The target is the PrcB C-terminal domain-containing protein from Rubrobacteraceae.

Target sequence: MVRARPILLLFLLSACSATGPSGPSEGGPPDAPEPRELGVEKISSGAPGQGPQRPRVVLAPSAEALSGELGAKIPGSGRGTYLVAYSGEKPTGGYSVNVTGARVEGDRVTVRFSLKGPPSDAIVTQALTYPYALAMLRDLELRGKEFTFVSGDGGKLDWPVRRVEG

Starting binder, the first parent: GVDRELLQRAFDEVARDPKYAEEVQNGALPKEAIEEIIRRYRERGGSPGDPYEKILEILQEMLDEMSRNFSENSLQYRIARQ

Predicted structure:
């Protein structure tokens, strides 16, 4: 998927020719804001026998909004962006997806996932599974953010995103 | 024979142990988890026989139950909606 916004950042930098007076810089030409780690509240995860066949991420501004989208009551209290990630259909038990962290830099949010298959010495159930992870990104306002999803080694996950309005 | 209630209790304790909970929630039992279930079972008077088949049945039953409850935000075994 081609990112649509790198040219937009260049447009925002077009104001750089209006450098301010000699005092402290005007706080700022539009430098990249300092990145901040987000608190991640893990609410639920598992690998049930039904779910989305293809990977996807659903983002919502509240547990109530996410509950309406999923047709199921999402436990949760607290301000932030609610997220459910599905890693898609798997041939057996033993596969998982987990949210391991998130960071925000200006309008850019990166969510990190751990994607695991069955341990080599494990016994697994022999039914299709649909791993999911439900989490809340603490104090993150969903509106206006661009999301990037990465795996544990930093590889980009090109998973479709569904944004639920509040 | 195998004391199913005692074995279920040992399974549930291991399934809640943070060391194993994630894998069990995903339908897997690492070798170490199986060994711990058997150890607890036997310490509590469980039969000296090998309860391995019963452990697999309990794991499969847990995942079947989780699948049946999915439309209510299927939380896995015993930690479904609290």
């Amino acid at each position: 998927m081609v990112r649509a916004r790198p040219i937009l950042l260049l447009f925002l930098l077009s104001a750089c020719s209006a450098t301010g007076p000699s005092g402290p810089s005007e706080g700022g030409p539009p430098d990249a804001p300092e990145p901040r780690e987000l608190g991640v509240e893990k609410i639920s995860s598992g690998a049930p026998g039904q779910g989305p066949q293809r990977p996807r991420v659903v983002l919502a501004p509240s547990a109530e909004a996410l509950s309406g989208e999923l047709g199921a009551k999402i436990p949760g209290s607290g301000r932030g962006t609610y997220l459910v990630a599905y890693s898609g259909e798997k041939p057996t038990g033993g596969y998982s997806v987990n949210v391991t962290g998130a960071r925000v830099e200006g309008d850019r949010v990166t969510v990190r996932f751990s994607l695991k298959g069955p341990p080599s010495d494990a016994i697994v159930t022999q039914a299709l599974t649909y791993p999911y992870a439900l989490a809340m990104l603490r104090d993150l306002e969903l509106r206006g953010k661009e999301f990037t999803f990465v795996s544990g080694d930093g590889g980009k996950l090109d998973w479709p995103v569904r944004r639920v309005e509040g | 024979g195998v004391d199913r209630e005692l074995l279920q209790r040992a399974f549930d304790e291991v399934a809640r142990d943070p060391k194993y909970a994630e894998e069990v929630q995903n339908g897997a039992l690492p070798k170490e988890a199986i060994e711990e279930i058997i150890r607890r079972y036997r310490e509590r008077g469980g039969s000296p026989g090998d309860p391995y088949e019963k452990i697999l049945e309990i794991l499969q039953e847990m995942l079947d139950e989780m699948s049946r409850n999915f439309s209510e935000n299927s939380l896995q075994y015993r930690i479904a909606r609290q």

Every structure and every change in binding described here comes from a structure prediction model, not from a laboratory measurement.

## E22D+E23I

The E22D+E23I variant of the binder is predicted to keep its affinity. Both residues sit on helix 2. In the parent, E22 hydrogen-bonds to the target's N98, while E23 only grazes P119. D22 loses the bond to N98, but I23 packs against G94 and P119. The new nonpolar contact may offset the lost polar one, though the pair cannot be separated. A variant replaces the parent only if it is predicted to bind better, so the starting binder remains the parent.

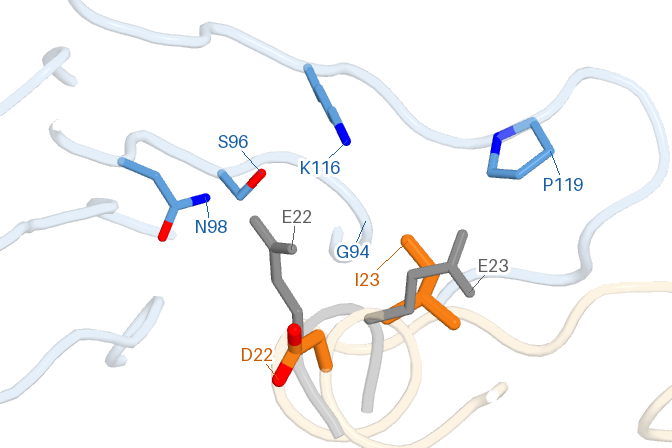
E22D and E23I near target residues G94, N98 and P119, with the old side chains in gray, the new ones in orange and the target in blue. Here and below, any dashes link polar atoms that lie close in one sampled model; the description keeps to bonds found in a majority of the models.

## A28V

The A28V mutant should, by prediction, bind the target less avidly than the parent. A28 lies in the loop after helix 2, lightly touching the target's G94, P119, A122, I123 and V124. The model gives no trustworthy pose for V28, so its contacts cannot be read. With so many target residues close by, the larger valine may simply lack room. The parent is unchanged.

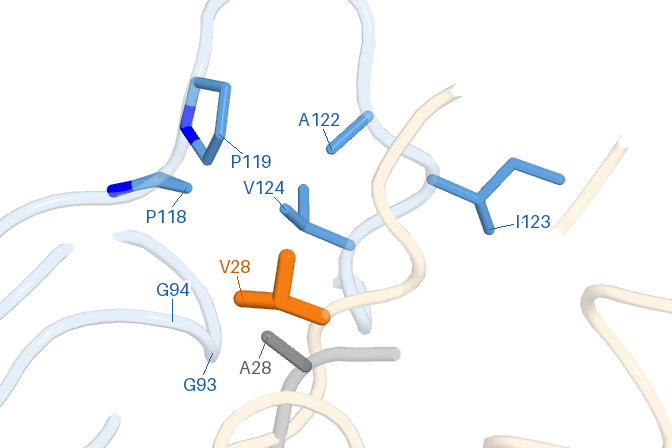
A28V beside target residues G94, P119, A122, I123 and V124.

## N26M+F70L

N26M+F70L probably makes no difference to binding, according to the model. On helix 2, N26 packs against the target's A47, G94, Y95 and S96, and its backbone pairs with that of G94. M26 keeps the backbone pairing and most of the packing, adding G46. On helix 4, L70 still covers P48, as F70 does. Elsewhere, K31 and S67 each lose a hydrogen bond, while Q76 and R78 gain contacts. Both new side chains are nonpolar and preserve the main local contacts, which may be why little changes. The parent stays.

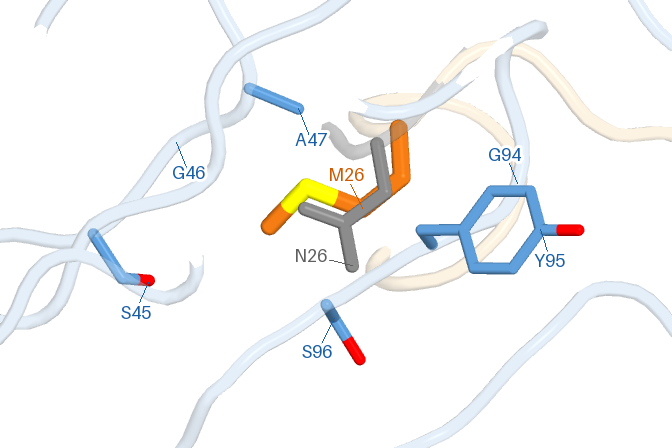
N26M facing target residues G46, A47, G94, Y95 and S96.

## Q25R+I34L

The Q25R+I34L variant is predicted to gain affinity. On helix 2, Q25 only brushes the target's S45, G46 and A47. R25 hydrogen-bonds through its side chain to S45, both side chain and backbone, and its own backbone pairs with that of A47. On helix 3, L34 packs against I123 just as I34 does. Arginine's longer, charged side chain offers a plausible reason for the gain, but the contribution of I34L is not isolated. This variant becomes the parent, carrying R25 and L34.

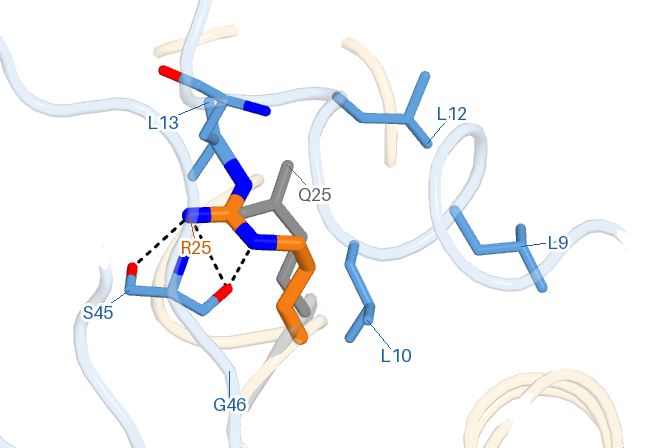
Q25R near target residues S45 and G46, with the old binder laid onto the new pose.

## N26D

The N26D mutant should, on the model's evidence, bind less avidly than the parent. N26 now packs against the target's S96 while its backbone pairs with G94. D26 keeps that pairing but packs against G94 instead of S96. The pose also shifts: E22 loses its bond to N98, and R25 and K31 lose backbone pairings with A47 and D121. Aspartate is close to asparagine in size but negatively charged, so the charge may be what this spot tolerates poorly. N26 stays in the parent.

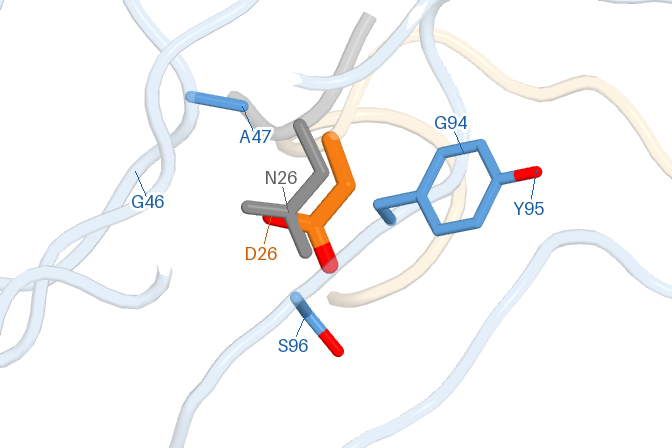
N26D beside target residues A47, G94, Y95 and S96.

## R44K

R44K probably makes no difference to binding, in the model's estimate. R44 is on helix 3 and makes no steady contact with the target; nor does K44. The substitution also preserves the positive charge, so there is little reason to expect a change. The parent keeps R44.

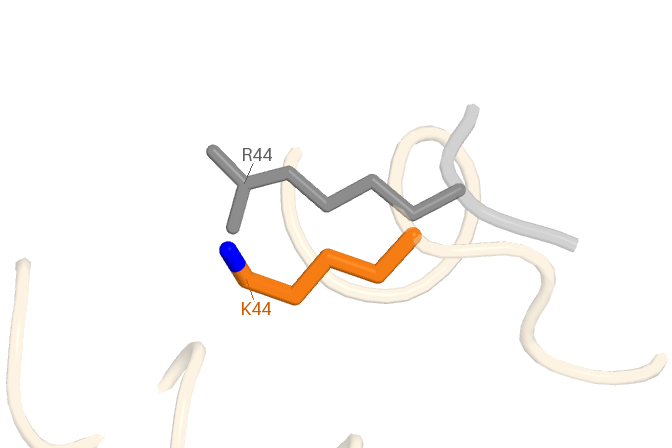
R44K, with no target residue close enough to be drawn.

## L56E+L75K

The L56E+L75K variant is predicted to lose affinity. On helix 4, L56 packs against the target's I123. E56 gives that up for glancing contact with V124 and Q126. On helix 5, L75 lightly touches E69, and K75 touches nothing steadily. R25's backbone pairing with A47 and M66's packing on P48 disappear too. A charged glutamate is a poor stand-in for a nonpolar leucine against isoleucine, which may account for part of the loss, though K75 could also contribute. The parent is retained.

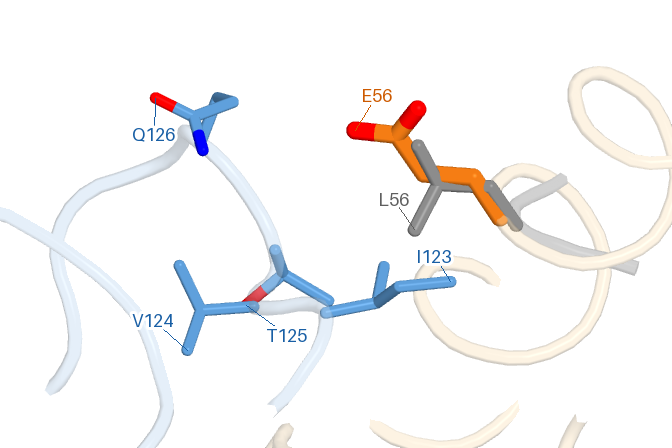
L56E near target residues I123, V124 and Q126.

## L29M+N73D

The L29M+N73D mutant should, by prediction, bind the target just as the parent does. L29, in the loop before helix 3, pairs backbone to backbone with the target's I123, and M29 does the same. N73, on helix 4, has no steady target contact before or after the substitution. Yet L34 loses its packing on I123, and S67 loses side-chain hydrogen bonds to the backbones of G49 and Q50. The contacts do not explain why these losses appear to cost nothing. The parent does not change.

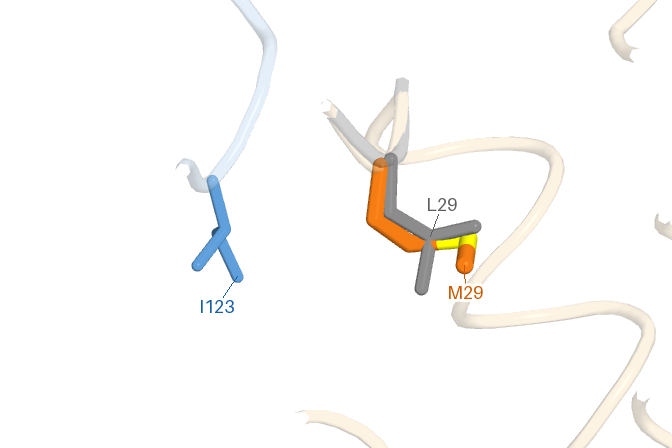
L29M beside target residue I123.

## Y52L+L59K

Y52L+L59K probably impairs binding severely, the model suggests. Both residues are on helix 4: Y52 packs against the target's I123, and L59 against T125. The variant has no dependable predicted pose, so the fate of those contacts is unknown. Lysine puts a positive charge where a nonpolar side chain had been, a possible source of trouble, but the effect of Y52L cannot be told apart from it. Y52 and L59 remain in the parent.

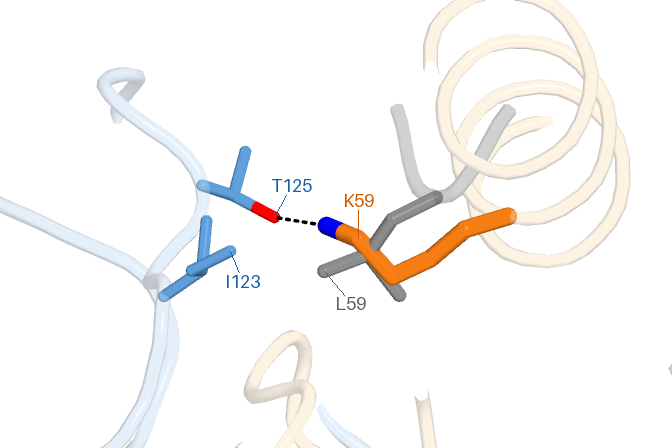
L59K near target residues I123 and T125.

## N26Q

The N26Q variant is predicted to lose affinity. Q26 keeps the backbone pairing with the target's G94 and the packing on S96, and even adds packing on A47. The one listed loss is elsewhere, where S67 gives up its side-chain hydrogen bond to the backbone of Q50. Glutamine is longer than asparagine, but the contacts offer no clear explanation for the result. The parent keeps N26.

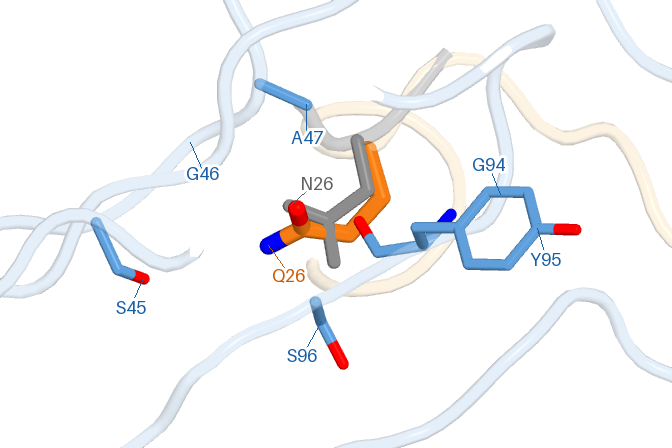
N26Q facing target residues A47, G94, Y95 and S96.

## Y77A

The Y77A mutant should, according to the model, bind far more avidly than the parent. On helix 5, Y77 makes no steady target contact, and A77 only grazes Q50. The larger changes are elsewhere. G27 adds a backbone hydrogen bond to T125, and Q60 packs against I123 while its side chain hydrogen-bonds to the backbone of V124. In exchange, R25 and K31 lose backbone pairings and L59 leaves T125. Removing a bulky aromatic side chain may let the binder settle into this altered pose. The new parent carries R25, L34 and A77.

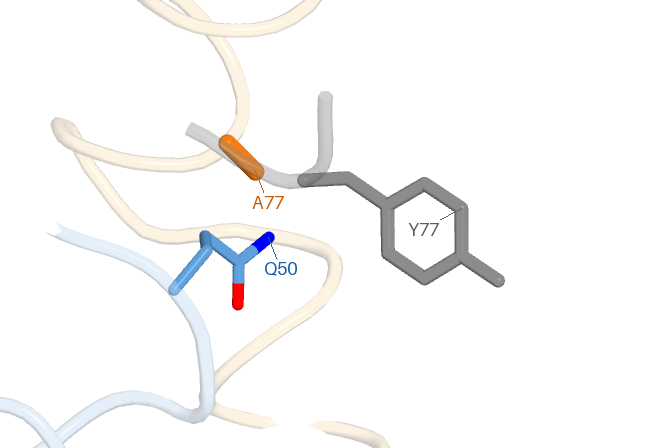
Y77A near target residue Q50, with the old binder laid onto the new pose.

## L29F

L29F probably impairs binding, by the model's reckoning. F29 keeps the backbone pairing with the target's I123 and adds side-chain packing on it. R25 also regains its pairing with A47. However, Q60 no longer packs against I123, and F70 leaves P48. The bulkier aromatic ring may crowd neighboring contacts, so a local gain need not help the whole interface. L29 stays.

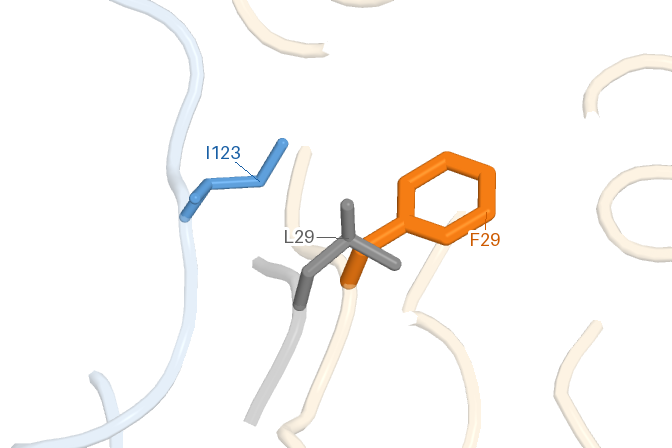
L29F beside target residue I123.

## P30T+G49N

The P30T+G49N variant is predicted to lose a great deal of affinity. P30, in the loop before helix 3, lightly touches the target's A122. G49, in the loop before helix 4, has no steady contact. No reliable pose is predicted for the variant, so the contacts cannot explain the drop or show which substitution matters more. The parent is kept.

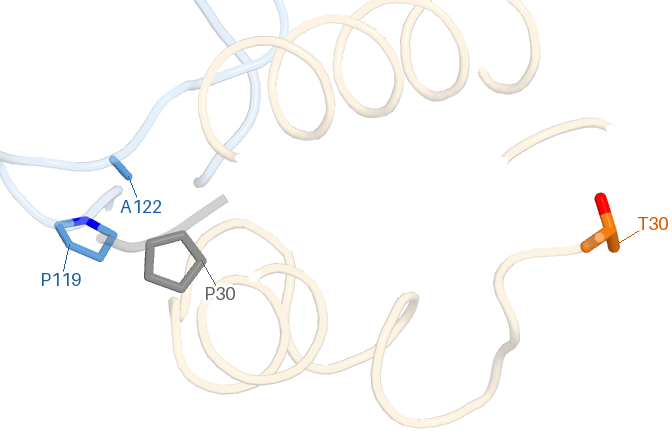
P30T near target residues P119 and A122, with the variant laid onto the earlier design's pose.

## L34M+Q60I

The L34M+Q60I mutant should, in the model's view, bind far less avidly than the parent. M34 still packs against the target's I123. On helix 4, I60 also packs there but loses Q60's side-chain hydrogen bond to the backbone of V124. G27 and S67 lose hydrogen bonds to T125 as well, despite new packing by L63 and D64 on that residue. Isoleucine's nonpolar side chain cannot replace glutamine's hydrogen bond, a likely part of the problem, but L34M is not ruled out. The parent stands.

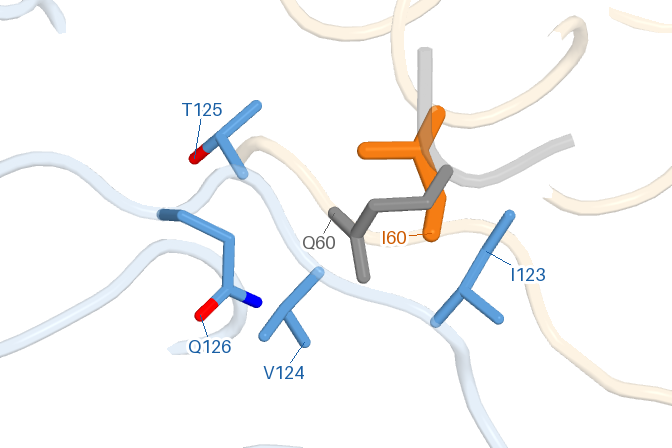
Q60I near target residues I123, V124, T125 and Q126.

## G27D+S71H

G27D+S71H probably impairs binding badly, as modelled. In the loop after helix 2, D27 keeps G27's backbone pairing with the target's T125 and adds a side-chain bond to it, but loses the second backbone hydrogen bond. On helix 4, S71 packs against P48 and hydrogen-bonds to G49 and Q50; H71 merely grazes P48. E22, D64 and S67 also lose hydrogen bonds. Histidine's greater bulk may fit poorly in serine's place, but the two effects remain entangled. Neither substitution is carried forward.

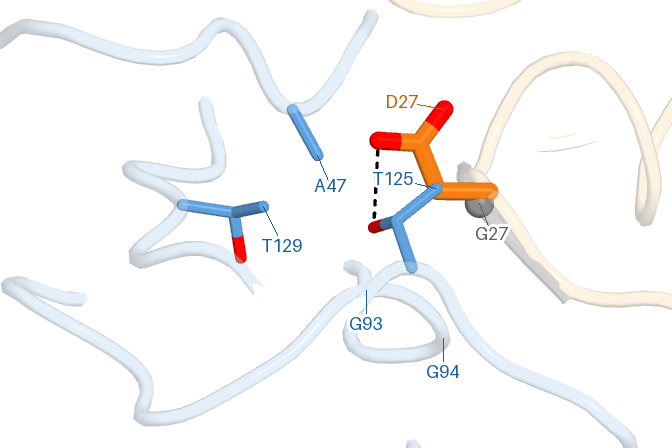
G27D beside target residues G93, G94 and T125.

## Q60I+R78D

The Q60I+R78D variant is predicted to lose a great deal of affinity. I60 again packs against the target's I123 without the hydrogen bond to V124's backbone. On helix 5, R78 lightly touches A72 and K73, while D78 has no steady contact. G27 and S67 lose hydrogen bonds to T125, and S71 leaves P48. The missing polar group at position 60 is again a plausible cause, although R78D may add to it. The parent retains Q60 and R78.

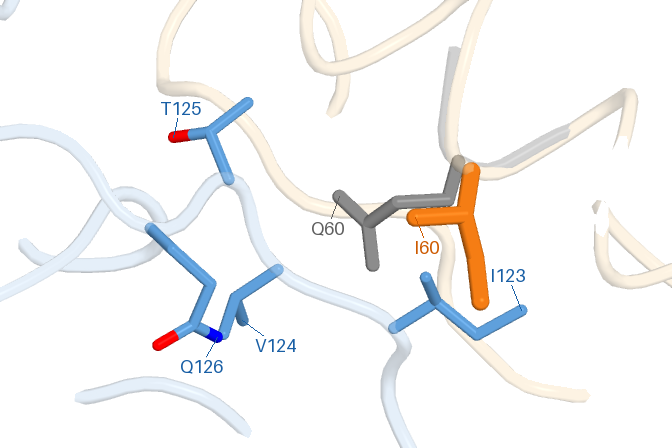
Q60I facing target residues I123, V124, T125 and Q126.

## G27A

The G27A mutant should, by prediction, bind far less avidly than the parent. G27 makes two backbone hydrogen bonds to the target's T125. A27 makes neither, only grazing G94, I123 and T125 in a different overall pose. Here the substitution stands alone, and it suggests that even alanine's small side chain may be too large at this position. G27 stays.

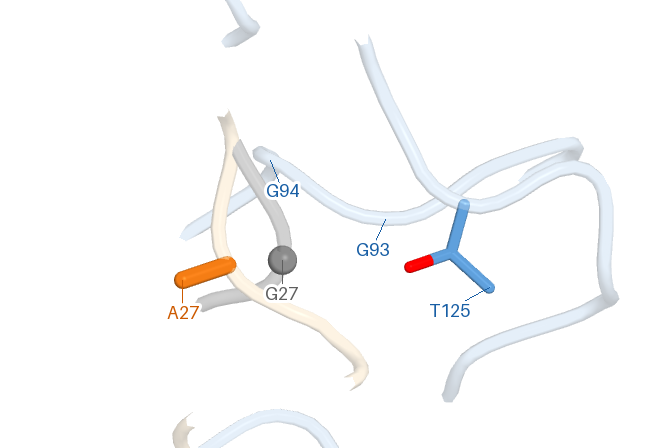
G27A near target residues G93, G94 and T125.

## The best design

The best design is the Y77A variant, which differs from the starting binder by Q25R, I34L and Y77A. It is predicted to bind far better than that start.

Final binder sequence: GVDRELLQRAFDEVARDPKYAEEVRNGALPKEALEEIIRRYRERGGSPGDPYEKILEILQEMLDEMSRNFSENSLQARIARQ

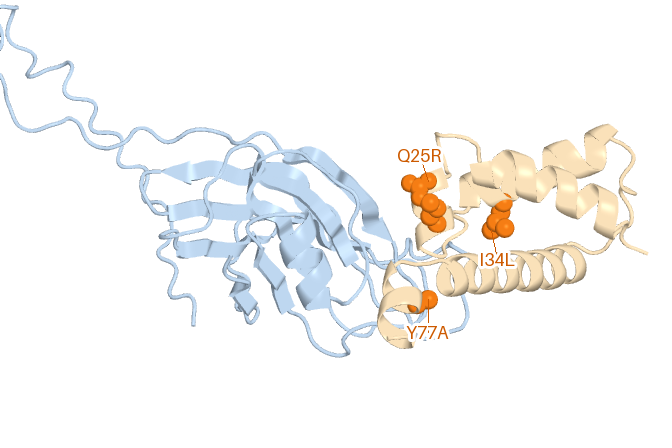
The whole final complex, with the target in pale blue, the binder in pale orange and the side chains that differ from the start shown as orange spheres.

## What this target wants from a binder

The predictions favor a compact loop after helix 2. G27 is best left as glycine, so its backbone can reach the target's T125, and A28 is best kept small. L29 pairs with I123 through its backbone; methionine appears tolerated there, whereas phenylalanine does not help.

Around I123, the predictions favor nonpolar side chains at positions 34 and 56, with a charge at 56 a likely risk. Position 60 is different: glutamine both packs on I123 and hydrogen-bonds to V124's backbone. Isoleucine appears in two much weaker variants, each with a second substitution, so the case for glutamine is strong but not isolated.

Toward the target's S45 to Q50, arginine at position 25 is promising for its polar contacts with S45, though its benefit is not separated from I34L. Small, polar S71 suits the P48 to Q50 stretch, with histidine a doubtful replacement. At position 26, asparagine is the safest choice: aspartate and glutamine are both predicted to weaken binding, while methionine looks neutral alongside F70L.

Finally, a residue need not touch the target to matter. Replacing Y77 with alanine brings the largest predicted gain, while R44K changes nothing. The predictions favor trimming unhelpful bulk, protecting backbone hydrogen bonds and judging each substitution by the whole interface, not by one new contact.